Fitting an antibody to the charged face of ribosomal protein bS16

A surface crowded with both acids and bases is awkward to bind. A charge that complements one residue may repel its neighbour, and any polar group that loses its water needs a new hydrogen-bonding partner. The site considered here, on small ribosomal subunit protein bS16 from Moorella thermoacetica, posed this problem: its strands and an adjoining helix carried glutamate, aspartate, lysine and arginine among valines and aromatic rings.

The target sequence was: MATKIRLKRMGAKKAPFYRLVVADSRSPRDGRVVEEIGYYNPVKQPVEIKVDEEKALHWLTTGAQPSETVRALLKKAGVWQKYIAAREAK

The starting binder was an antibody Fv with these heavy and light chains: VH: QITLKESGPTLVKPTQTLTLTCSFSGFSLSTLGVQVGWIRQPPGKALEWLALIYSSGRKYHTTSLKTRLTISKDTSKNQVVLTMTNMDPVDTATYYCARIDYRSGGSYYGVDIWGQGTTVTVSS VL: ELVLTQPPSVSAAPGQKVTISCSGSSSDVENLSISWYQQLPGTAPKLLIYDNDERPSGIPDRFSGSKSGTSATLGITGLQTGDEADYYCGTKDYDISLEVFGGGTELTVL

Predicted starting complex, target first:
């Protein structure tokens, strides 16, 4: 199963709020997701990012591909760096 | 029709290991996003998640009991099994099998299907 | 750890409206989906509300949910004696990857 980690928009049209979700790459944007792993509130100052690190590392290490935006969020949360360190130690 | 049914001993002595089986029908744990797990409720007290297993095989356990809990699944038999070691009288509770499903729309739904529960008494 | 706080009990007369609050210990609750469960005496809980304000099929619209800030509210209008139950809020705690429940609220219909 090819999996992606992407943002799913949830908030009101003038107040964007996102869930970070794992989905099958063939699923529609509003279709069934495999798992929610965090959220992103871009309108807060400072920006609110919450990532379930255990879930994120699991999916990344099993081959899930984050979108460019999700990768940037994972870097801000420090999770991407842990994933890279774990991958390089292998 | 979707059903969850708990089975296992109703009386356990202190220090023994409890094994509970959840047998379910009307859905498959092979469906993406489906999760099945165990919640307990001591008499007159609040609900507490114990452990959860995803269709992917990933497992989560409540932190305070992590060393005592094992959860596993058998997708072909539609079963999820909880094992809890070193039982104590404070573990006396009703134990529920529970399902979480991320349906169309992608939101966290909470527990949408509950078993009837099985009451386990831990006493000498 | 995230804590959800509910009043231990509420009461109201048949036909009236009641609200049950659920207050989170962390600002994270502002961004989380709140669920509500009804547990009738001697039975398993049942999902009443998910995603803050959505009702599963079969739940009448006299049950409603809302969230503002770190507090969520379950509203029940047209109270019936059959609504006497314990009510729990719940939400996912991302630090433990499991749902946490409030302490529960006992509703008495007098």
């Amino acid at each position: 199963m090819a999996t992606k980690i992407r943002l799913k928009r949830m908030g009101a049209k003038k107040a964007p709020f996102y869930r970070l979700v794992v989905a099958d790459s063939r699923s529609p944007r509003d279709g069934r997701v495999v798992e929610e792993i965090g959220y992103y509130n871009p309108v807060k100052q400072p920006v609110e990012i919450k990532v379930d690190e255990e879930k994120a590392l699991h999916w990344l290490t099993t081959g899930a591909q984050p979108s460019e935006t999700v990768r940037a969020l994972l870097k801000k949360a420090g999770v991407w760096q842990k994933y890279i360190a774990a991958r390089e130690a292998k | 029709q979707i059903t969850l049914k708990e089975s296992g001993p109703t009386l356990v002595k202190p220090t023994q290991t409890l094994t509970l089986t959840c047998s379910f029908s009307g859905f498959s744990l092979s469906t993406l996003g489906v999760q099945v797990g165990w919640i307990r409720q001591p008499p007159g007290k609040a609900l507490e998640w114990l452990a959860l297993i995803y269709s992917s095989g990933r497992k989560y356990h409540t932190t305070s009991l992590k060393t005592r809990l094992t959860i596993s699944k058998d997708t072909s038999k539609n079963q999820v099994v909880l094992t809890m070691t070193n039982m104590d009288p404070v573990d006396t509770a009703t134990y529920y099998c529970a399902r979480i499903d991320y349906r169309s729309g992608g939101s966290y739904y909470g527990v949408d299907i509950w078993g009837q529960g099985t009451t386990v008494t831990v006493s000498s | 750890e995230l804590v959800l706080t509910q009043p231990p009990s509420v009461s109201a007369a048949p036909g009236q409206k009641v609200t049950i609050s659920c207050s989170g210990s962390s600002s994270d609750v502002e961004n989380l989906s709140i669920s509500w469960y009804q547990q009738l005496p001697g039975t398993a809980p049942k999902l009443l509300i998910y995603d803050n304000d959505e009702r599963p099929s079969g739940i009448p619209d006299r049950f409603s949910g809302s969230k503002s800030g770190t507090s969520a509210t379950l509203g029940i209008t047209g109270l019936q004696t059959g609504d006497e139950a314990d009510y729990y809020c719940g939400t996912k705690d991302y630090d433990i990857s499991l749902e946490v429940f409030g302490g529960g609220t006992e509703l008495t219909v007098l």

Numbering runs sequentially along each chain rather than following an antibody scheme. Binder residues are labelled heavy or light, and their binding loops are CDR-H1 to CDR-H3 and CDR-L1 to CDR-L3. Every structure was a computer model, and every effect on binding was predicted from such models, not measured. Each variant was made from the running best, initially the starting design.

The heavy Arg103Leu, light Asn31Gln and light Ser97Lys variant was built from the starting design, and it was predicted to be the weaker binder. The replacements removed a charge from CDR-H3, lengthened an amide in CDR-L1 and added a charge to CDR-L3. Neither antibody could be placed reliably on the target, so contacts could not explain the difference. The starting design was kept.

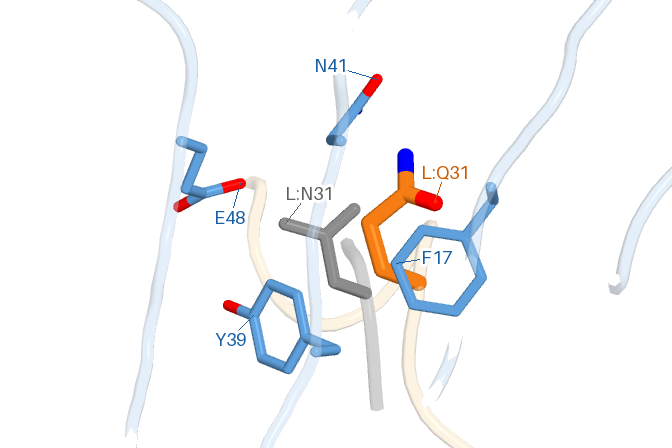
Light Asn31Gln is shown with target Phe17, Tyr39, Asn41 and Glu48, with the old side chain gray, the new one orange and target residues blue. The close-ups each come from a single predicted structure, whose polar contacts are dashed; a bond that most other predictions lack is treated as absent in the text.

Adding heavy Gly106Asn and light Asn31Trp was expected to make binding weaker. Both introduced bulk, in CDR-H3 and CDR-L1 respectively, but the antibody's position remained uncertain and neither could be tied to an interaction. Both were dropped.

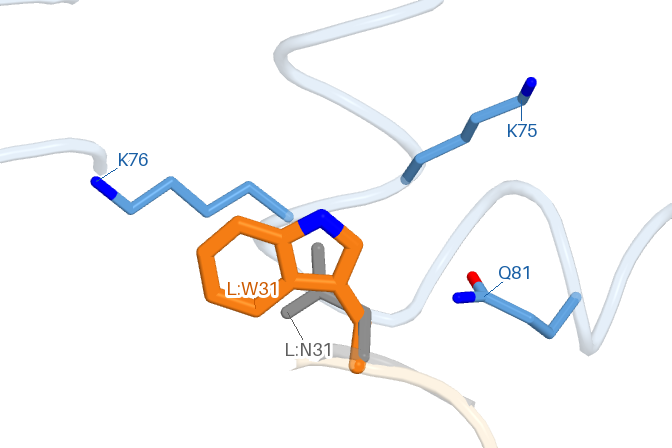
Light Asn31Trp is shown with target Lys75, Lys76 and Gln81, with the old binder overlaid on the new pose.

The computed verdict on light Lys92Tyr was greatly improved binding. With this single replacement in CDR-L3, the model settled into a credible arrangement. The tyrosine hydrogen-bonded to target Asp52 and Lys55 and rested against that lysine. A neutral hydroxyl can both donate and accept hydrogen bonds, so it probably suited the neighbouring acid and base better than a positive charge did. This variant became the running best.

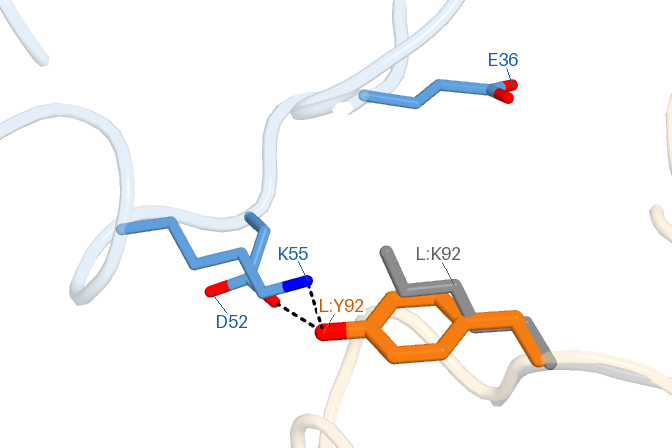
Light Lys92Tyr is shown with target Glu36, Asp52 and Lys55.

Together, heavy Ser56Asp, light Asp28Asn and light Leu32Met nudged predicted binding slightly upward. In CDR-H2, the aspartate hydrogen-bonded to target His58, which serine had only brushed. In CDR-L1, position 28 lost its hydrogen bond to target Tyr39, and methionine met that ring more lightly than leucine had. Heavy Tyr54 also lost its bond to target Glu35. The new bond may have offset these losses, but no replacement was isolated. All three were carried forward.

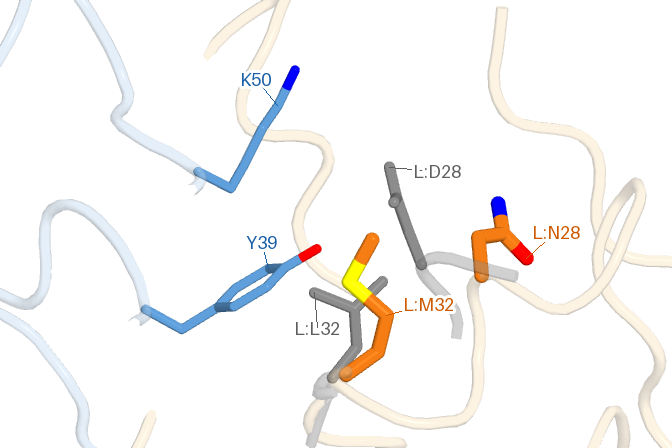
Light Asp28Asn and Leu32Met are shown with target Tyr39 and Lys50.

The heavy Gly33Trp and light Glu54Arg variant performed better than the running best in the prediction. In CDR-H1, glycine had grazed target Val34, whereas tryptophan lay against target Arg32, a favourable kind of pairing between an aromatic ring and a cation. The new CDR-L2 arginine found no lasting partner. Heavy Tyr54 regained its bond to target Glu35, while heavy Asp56 lost its bond to target His58. Both replacements were kept, though the gain could not be assigned to either.

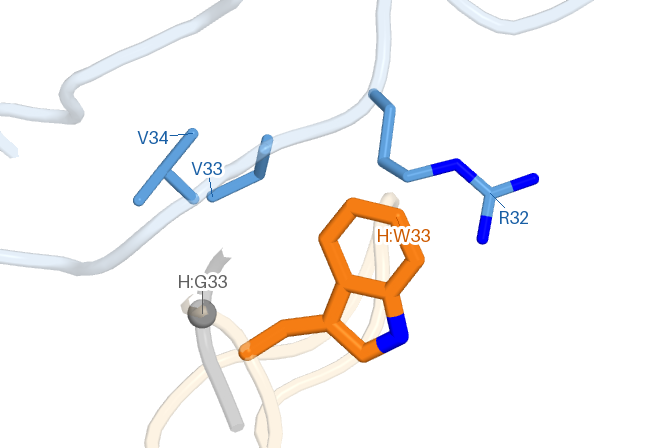
Heavy Gly33Trp is shown with target Arg32, Val33 and Val34.

Built from this running best, the heavy Gly106Gln variant was predicted to bind neither more strongly nor more weakly. Glutamine, like glycine, only skimmed target Lys8 from CDR-H3. Nearby, heavy Gly105 gained a backbone hydrogen bond to target Gly31, while light Tyr94 lost its bond to target Glu36. The longer side chain apparently found little to do, and glycine stayed.

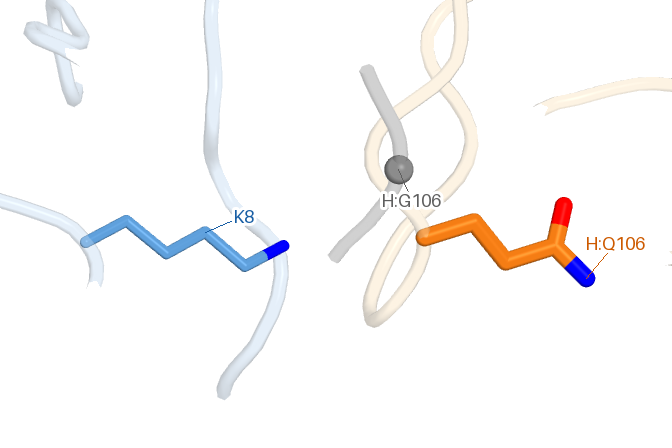
Heavy Gly106Gln is shown with target Lys8.

Adding heavy Tyr60Glu and heavy Ser104Ile was expected to leave binding about the same. The CDR-H2 tyrosine had leaned on target Lys55, whereas glutamate sat near the similarly negative target Glu54. Position 104 in CDR-H3 had no persistent contact before or after. Heavy Tyr54 lost its hydrogen bonds, but new ones joined heavy Asp56 to target His58 and heavy Tyr102 to target Lys55, perhaps compensating. Neither replacement was retained.

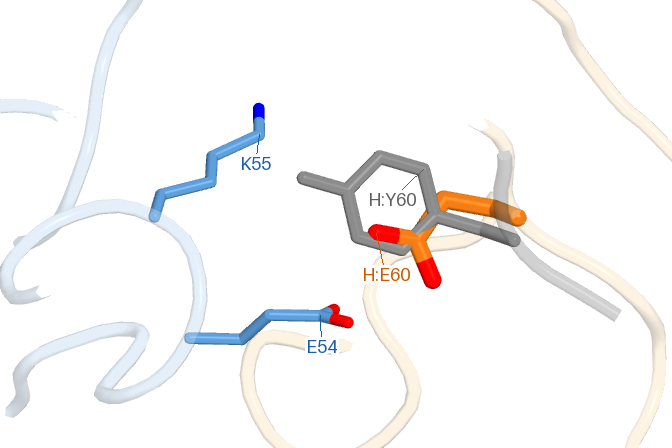
Heavy Tyr60Glu is shown with target Glu54 and Lys55.

The modelled verdict on heavy Trp33Gly, light Tyr92Lys and light Asp95Asn was sharply reduced binding. Glycine gave up the ring contact with target Arg32, and the asparagine in CDR-L3 made only a hydrogen bond to target Lys50 where aspartate had made a salt bridge. Light Lys92 formed a salt bridge with target Asp52 but also came close to the positive target Lys55, both of which tyrosine had hydrogen-bonded. That conflict fitted the earlier result at this position, although the other replacements may have shared the cost. The variant was discarded.

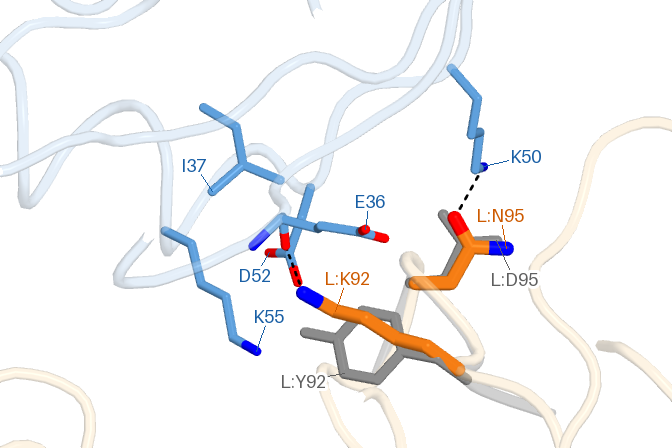
Light Tyr92Lys and Asp95Asn are shown with target Glu36, Ile37, Lys50, Asp52 and Lys55.

Heavy Trp33Ile moved predicted binding essentially nowhere. Isoleucine settled against target Val34 in place of the tryptophan's contact with target Arg32. Heavy Tyr102 gained hydrogen bonds to target Glu35 and Lys55, while heavy Arg58 parted from target Trp59. The pairing of ring and arginine thus seemed dispensable, but with no advantage from isoleucine, tryptophan remained.

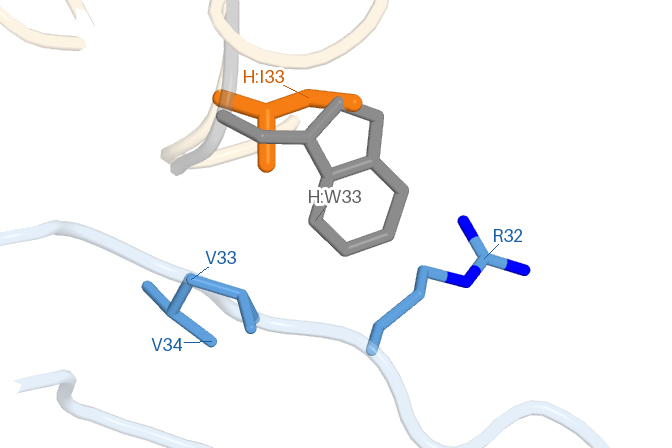
Heavy Trp33Ile is shown with target Arg32, Val33 and Val34.

The heavy Tyr102Ile variant was predicted to perform on par with the running best. The CDR-H3 tyrosine had lain across target Glu35 and Glu36, while isoleucine made only glancing contact with target Val34 and Glu35. Packing loosened around CDR-H1 but appeared between heavy Ser107 and target Arg19, and between light Asn31 and target Asn41. The interface seemed able to redistribute its contacts, and the running best stood.

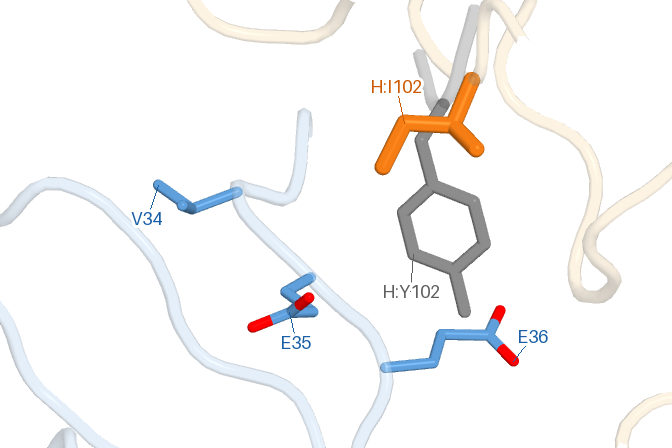
Heavy Tyr102Ile is shown with target Val34, Glu35 and Glu36.

The heavy Trp33Gly, light Asn28Asp and light Met32Pro variant was built next, and it was computed to be neither the stronger nor the weaker binder. The tryptophan's contact with target Arg32 disappeared, as did faint CDR-L1 contacts with target Lys44 and Arg19. Among other shifts, light Ser26 gained a hydrogen bond to target Glu48. Unless its companions masked a loss, removing the tryptophan cost little. The variant was not adopted.

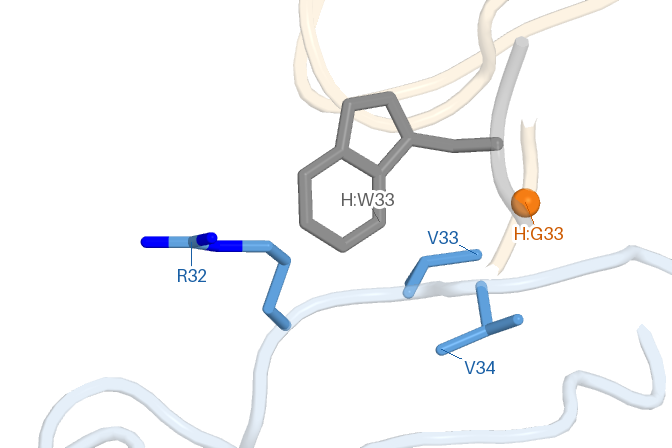
Heavy Trp33Gly is shown with target Arg32, Val33 and Val34.

Adding heavy Gly105Ser was expected to make binding tighter. The glycine backbone had hydrogen-bonded to target Lys8, yet serine had no consistent contact at all. The gains lay elsewhere in CDR-H3: heavy Tyr108 bonded to target Lys8 and pressed against target Val33, while heavy Arg103 bonded to that valine's backbone. Heavy Trp33 moved off target Arg32. Serine permits fewer backbone shapes than glycine, so it may have favoured a loop shape that presented its neighbours better. This variant became the running best.

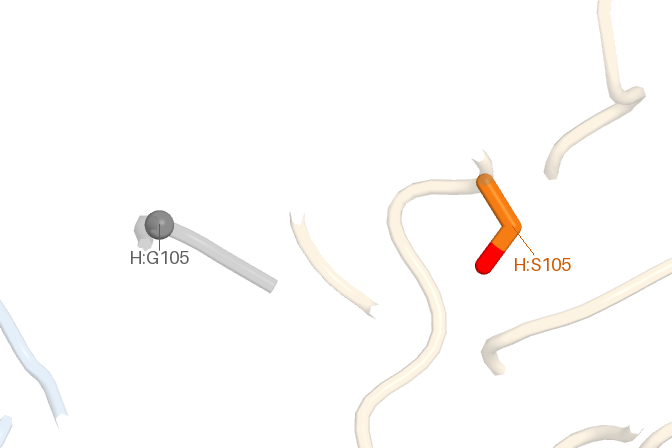
Heavy Gly105Ser is shown with the old binder overlaid on the new pose and no target residue near enough to draw.

The predicted verdict on heavy Tyr60Trp was reduced binding. Tyrosine had rested along target Glu54 and Lys55 on the helix, but tryptophan maintained no contact, and nearby heavy Tyr54 lost its bonds to target Glu35 and Lys55. Since glutamate had been tolerated here in an earlier combination, the trouble was more plausibly excess bulk than a strict need for tyrosine. The replacement was rejected.

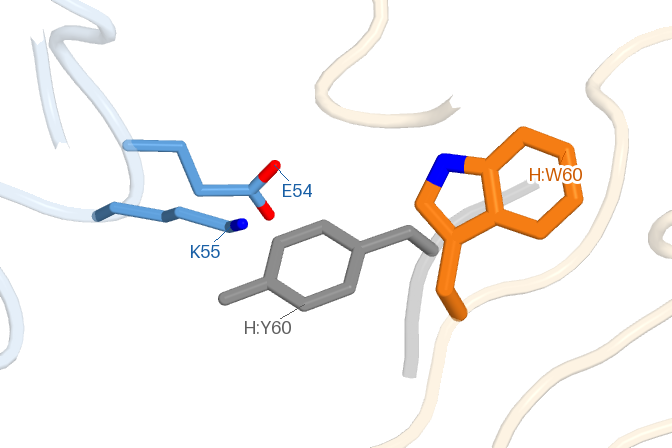
Heavy Tyr60Trp is shown with target Glu54 and Lys55.

Together, heavy Trp33Gly and light Asn31Phe pushed modelled binding downward. Heavy position 33 only brushed target Val34 with either residue. Light Asn31, however, had nestled among target Phe17, Tyr39 and Asn41 while hydrogen-bonding to target Asn41 and Glu48. Phenylalanine preserved the packing but lost those bonds. This was a plausible cause, although the pair did not isolate it and heavy-chain contacts also shifted. Neither replacement was kept.

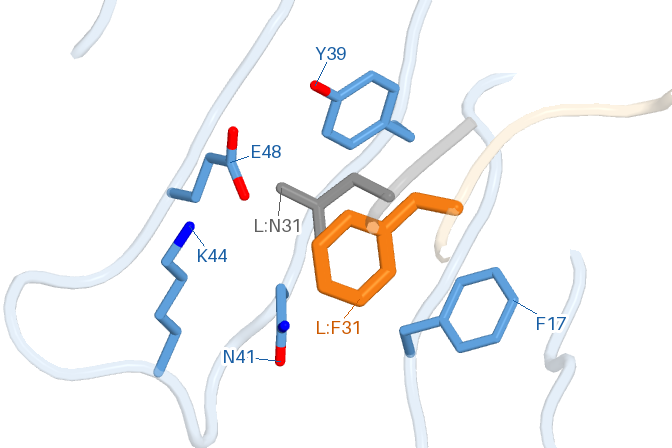
Light Asn31Phe is shown with target Phe17, Tyr39, Asn41, Lys44 and Glu48.

The heavy Tyr102Trp and light Tyr94Phe variant performed worse than the running best in the prediction. Tryptophan kept the contact with target Val33, reached target Arg32 and bonded to the backbone of target Val34, but heavy Arg103 lost its backbone partner and approached the positive target Arg29. In CDR-L3, phenylalanine still covered target Ile37, Gly38, Tyr39, Lys50 and Asp52, yet lost the tyrosine's hydrogen bond to target Glu36. Either the missing hydroxyl or the disturbed heavy loop could have been responsible, and both replacements were dropped.

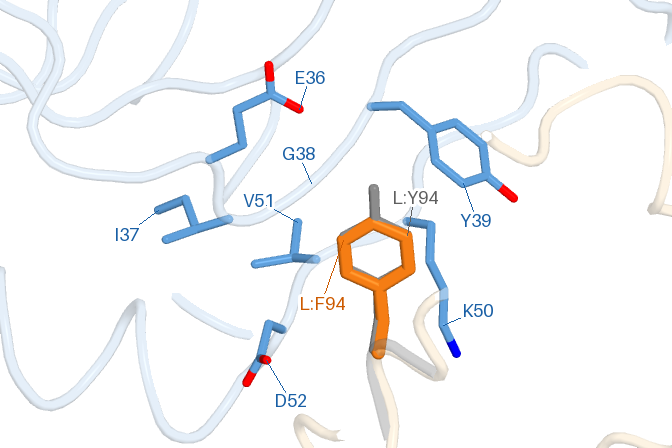
Light Tyr94Phe is shown with target Glu36 to Tyr39 and Lys50 to Asp52.

Built from the running best with light Asn31Phe alone, the next variant was predicted to be the weaker binder. The ring kept the asparagine's neighbours, and its backbone gained a bond to target Arg19, but the hydrogen bonds to target Asn41 and Glu48 vanished again. CDR-H3 also lost bonds to target Lys8 and Val33. This replacement was therefore unfavourable by itself, probably because a nonpolar ring could not satisfy the amide's polar partners. Asparagine stayed.

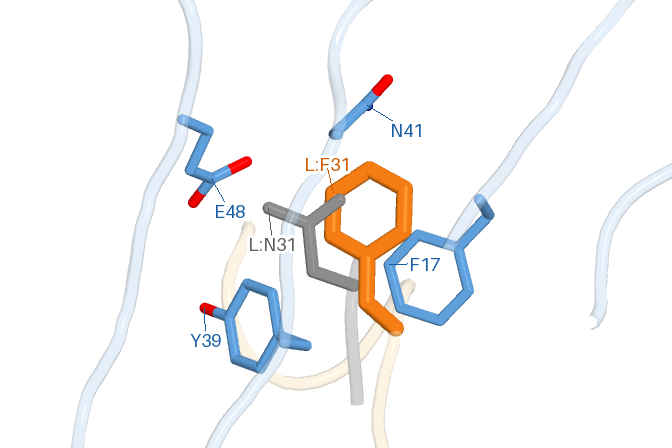
Light Asn31Phe is shown with target Phe17, Tyr39, Asn41 and Glu48.

Adding heavy Tyr54Lys, heavy Tyr108Lys and light Met32Asp was expected to make binding much weaker. The lysines formed salt bridges with target Glu35 and Glu36 respectively. However, heavy Tyr54 had bonded to both target Glu35 and Lys55, and heavy Tyr108 had bonded to target Lys8 while covering target Val33 and Glu36. The aspartate also lost the methionine's contact with target Tyr39. Exposed salt bridges often repay little of the cost of shedding water, and here they apparently could not make up the combined losses. The variant was set aside.

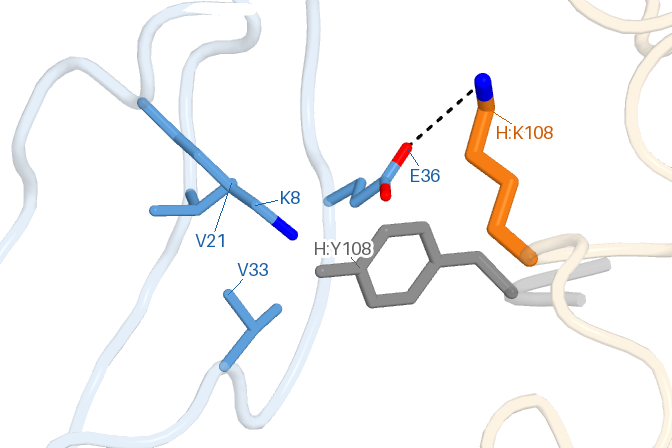
Heavy Tyr108Lys is shown with target Lys8, Val21, Val33 and Glu36.

The computed verdict on heavy Leu32Val and light Tyr94Glu was greatly reduced binding. The antibody could no longer be positioned with confidence, so only the old contacts offered clues. The CDR-H1 leucine had reached target Val34 and Trp59, which a shorter valine might miss. Glutamate replaced a broad ring that had lain beside target Glu36 and Asp52, where a negative charge might be repelled. The two effects were not separated, and neither replacement was carried forward.

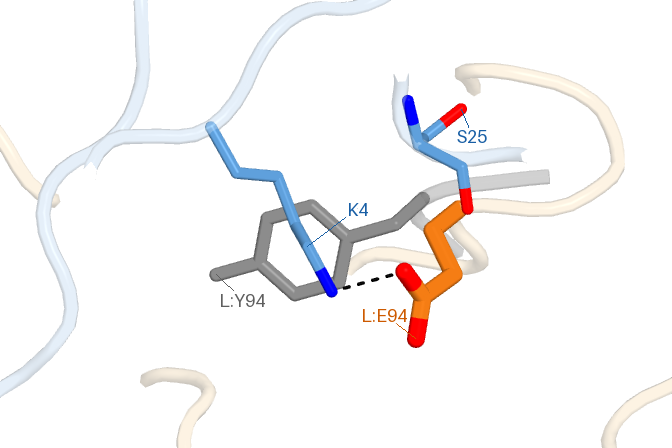
Light Tyr94Glu is shown with target Lys4 and Ser25, with the old binder overlaid on the new pose.

In combination, heavy Tyr54His, Arg103Lys and Tyr108Trp left predicted binding about where it was. Histidine only grazed the tyrosine's former partners, target Glu35 and Lys55, and lysine lost the arginine's bond to the target Val33 backbone. Tryptophan exchanged the contacts of heavy Tyr108 for a bond from its own backbone to target Glu36. Meanwhile, target Arg32, previously close to the like-charged heavy Arg103, gained a salt bridge with heavy Asp101 and contacts with heavy Trp33 and Tyr102. These gains may have balanced the losses, and the running best was unchanged.

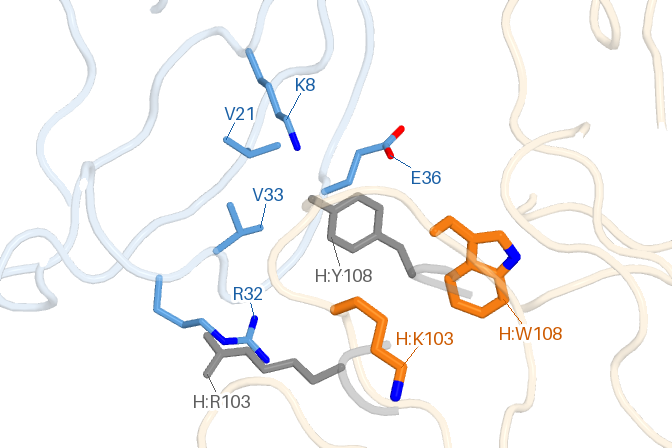
Heavy Tyr108Trp and Arg103Lys are shown with target Lys8, Val21, Arg32, Val33 and Glu36.

The best design overall carried heavy Gly33Trp, Ser56Asp and Gly105Ser with light Asp28Asn, Leu32Met, Glu54Arg and Lys92Tyr. Its interface was modelled with confidence, and it was predicted to bind far better than the starting design.

Its sequence was: VH: QITLKESGPTLVKPTQTLTLTCSFSGFSLSTLWVQVGWIRQPPGKALEWLALIYSDGRKYHTTSLKTRLTISKDTSKNQVVLTMTNMDPVDTATYYCARIDYRSSGSYYGVDIWGQGTTVTVSS VL: ELVLTQPPSVSAAPGQKVTISCSGSSSNVENMSISWYQQLPGTAPKLLIYDNDRRPSGIPDRFSGSKSGTSATLGITGLQTGDEADYYCGTYDYDISLEVFGGGTELTVL

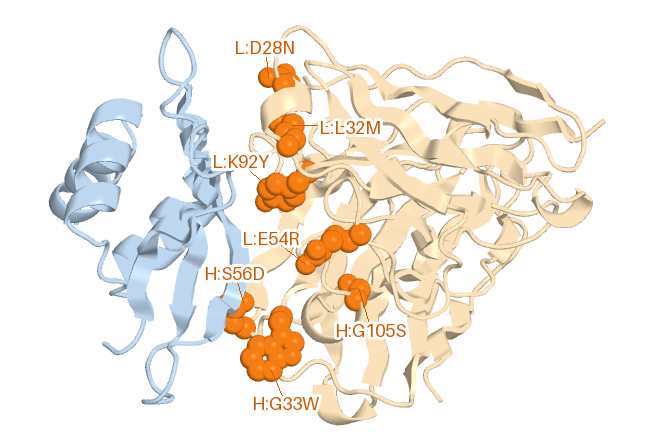
The final complex is shown with the target pale blue, the binder pale orange and side chains that differ from the start as orange spheres.

Against this target, the predictions favoured neutral side chains that combined packing with hydrogen bonding. The clearest cases were tyrosine at light 92, serving both target Asp52 and Lys55, and asparagine at light 31, serving target Asn41 and Glu48. Combined variants gave less direct support to light Tyr94 across the target strand from Glu36 to Tyr39, light Asp95 opposite target Lys50, and a hydrophobic heavy Leu32 against target Val34 and Trp59. Heavy Tyr54 and Tyr108 each spanned an acid and a base, although histidine and tryptophan were tolerated there in one combination. Serine was preferred to glycine at heavy 105, apparently for loop shape, while heavy 33 and 102 accepted other side chains.

The predictions disfavoured lysine at light 92, phenylalanine at light 31 and tryptophan at heavy 60, as well as combinations that put charges at light 94 or at heavy 54 and 108. Where the target's opposite charges lay side by side, they generally favoured a polar ring able to engage both over a charge that matched only one.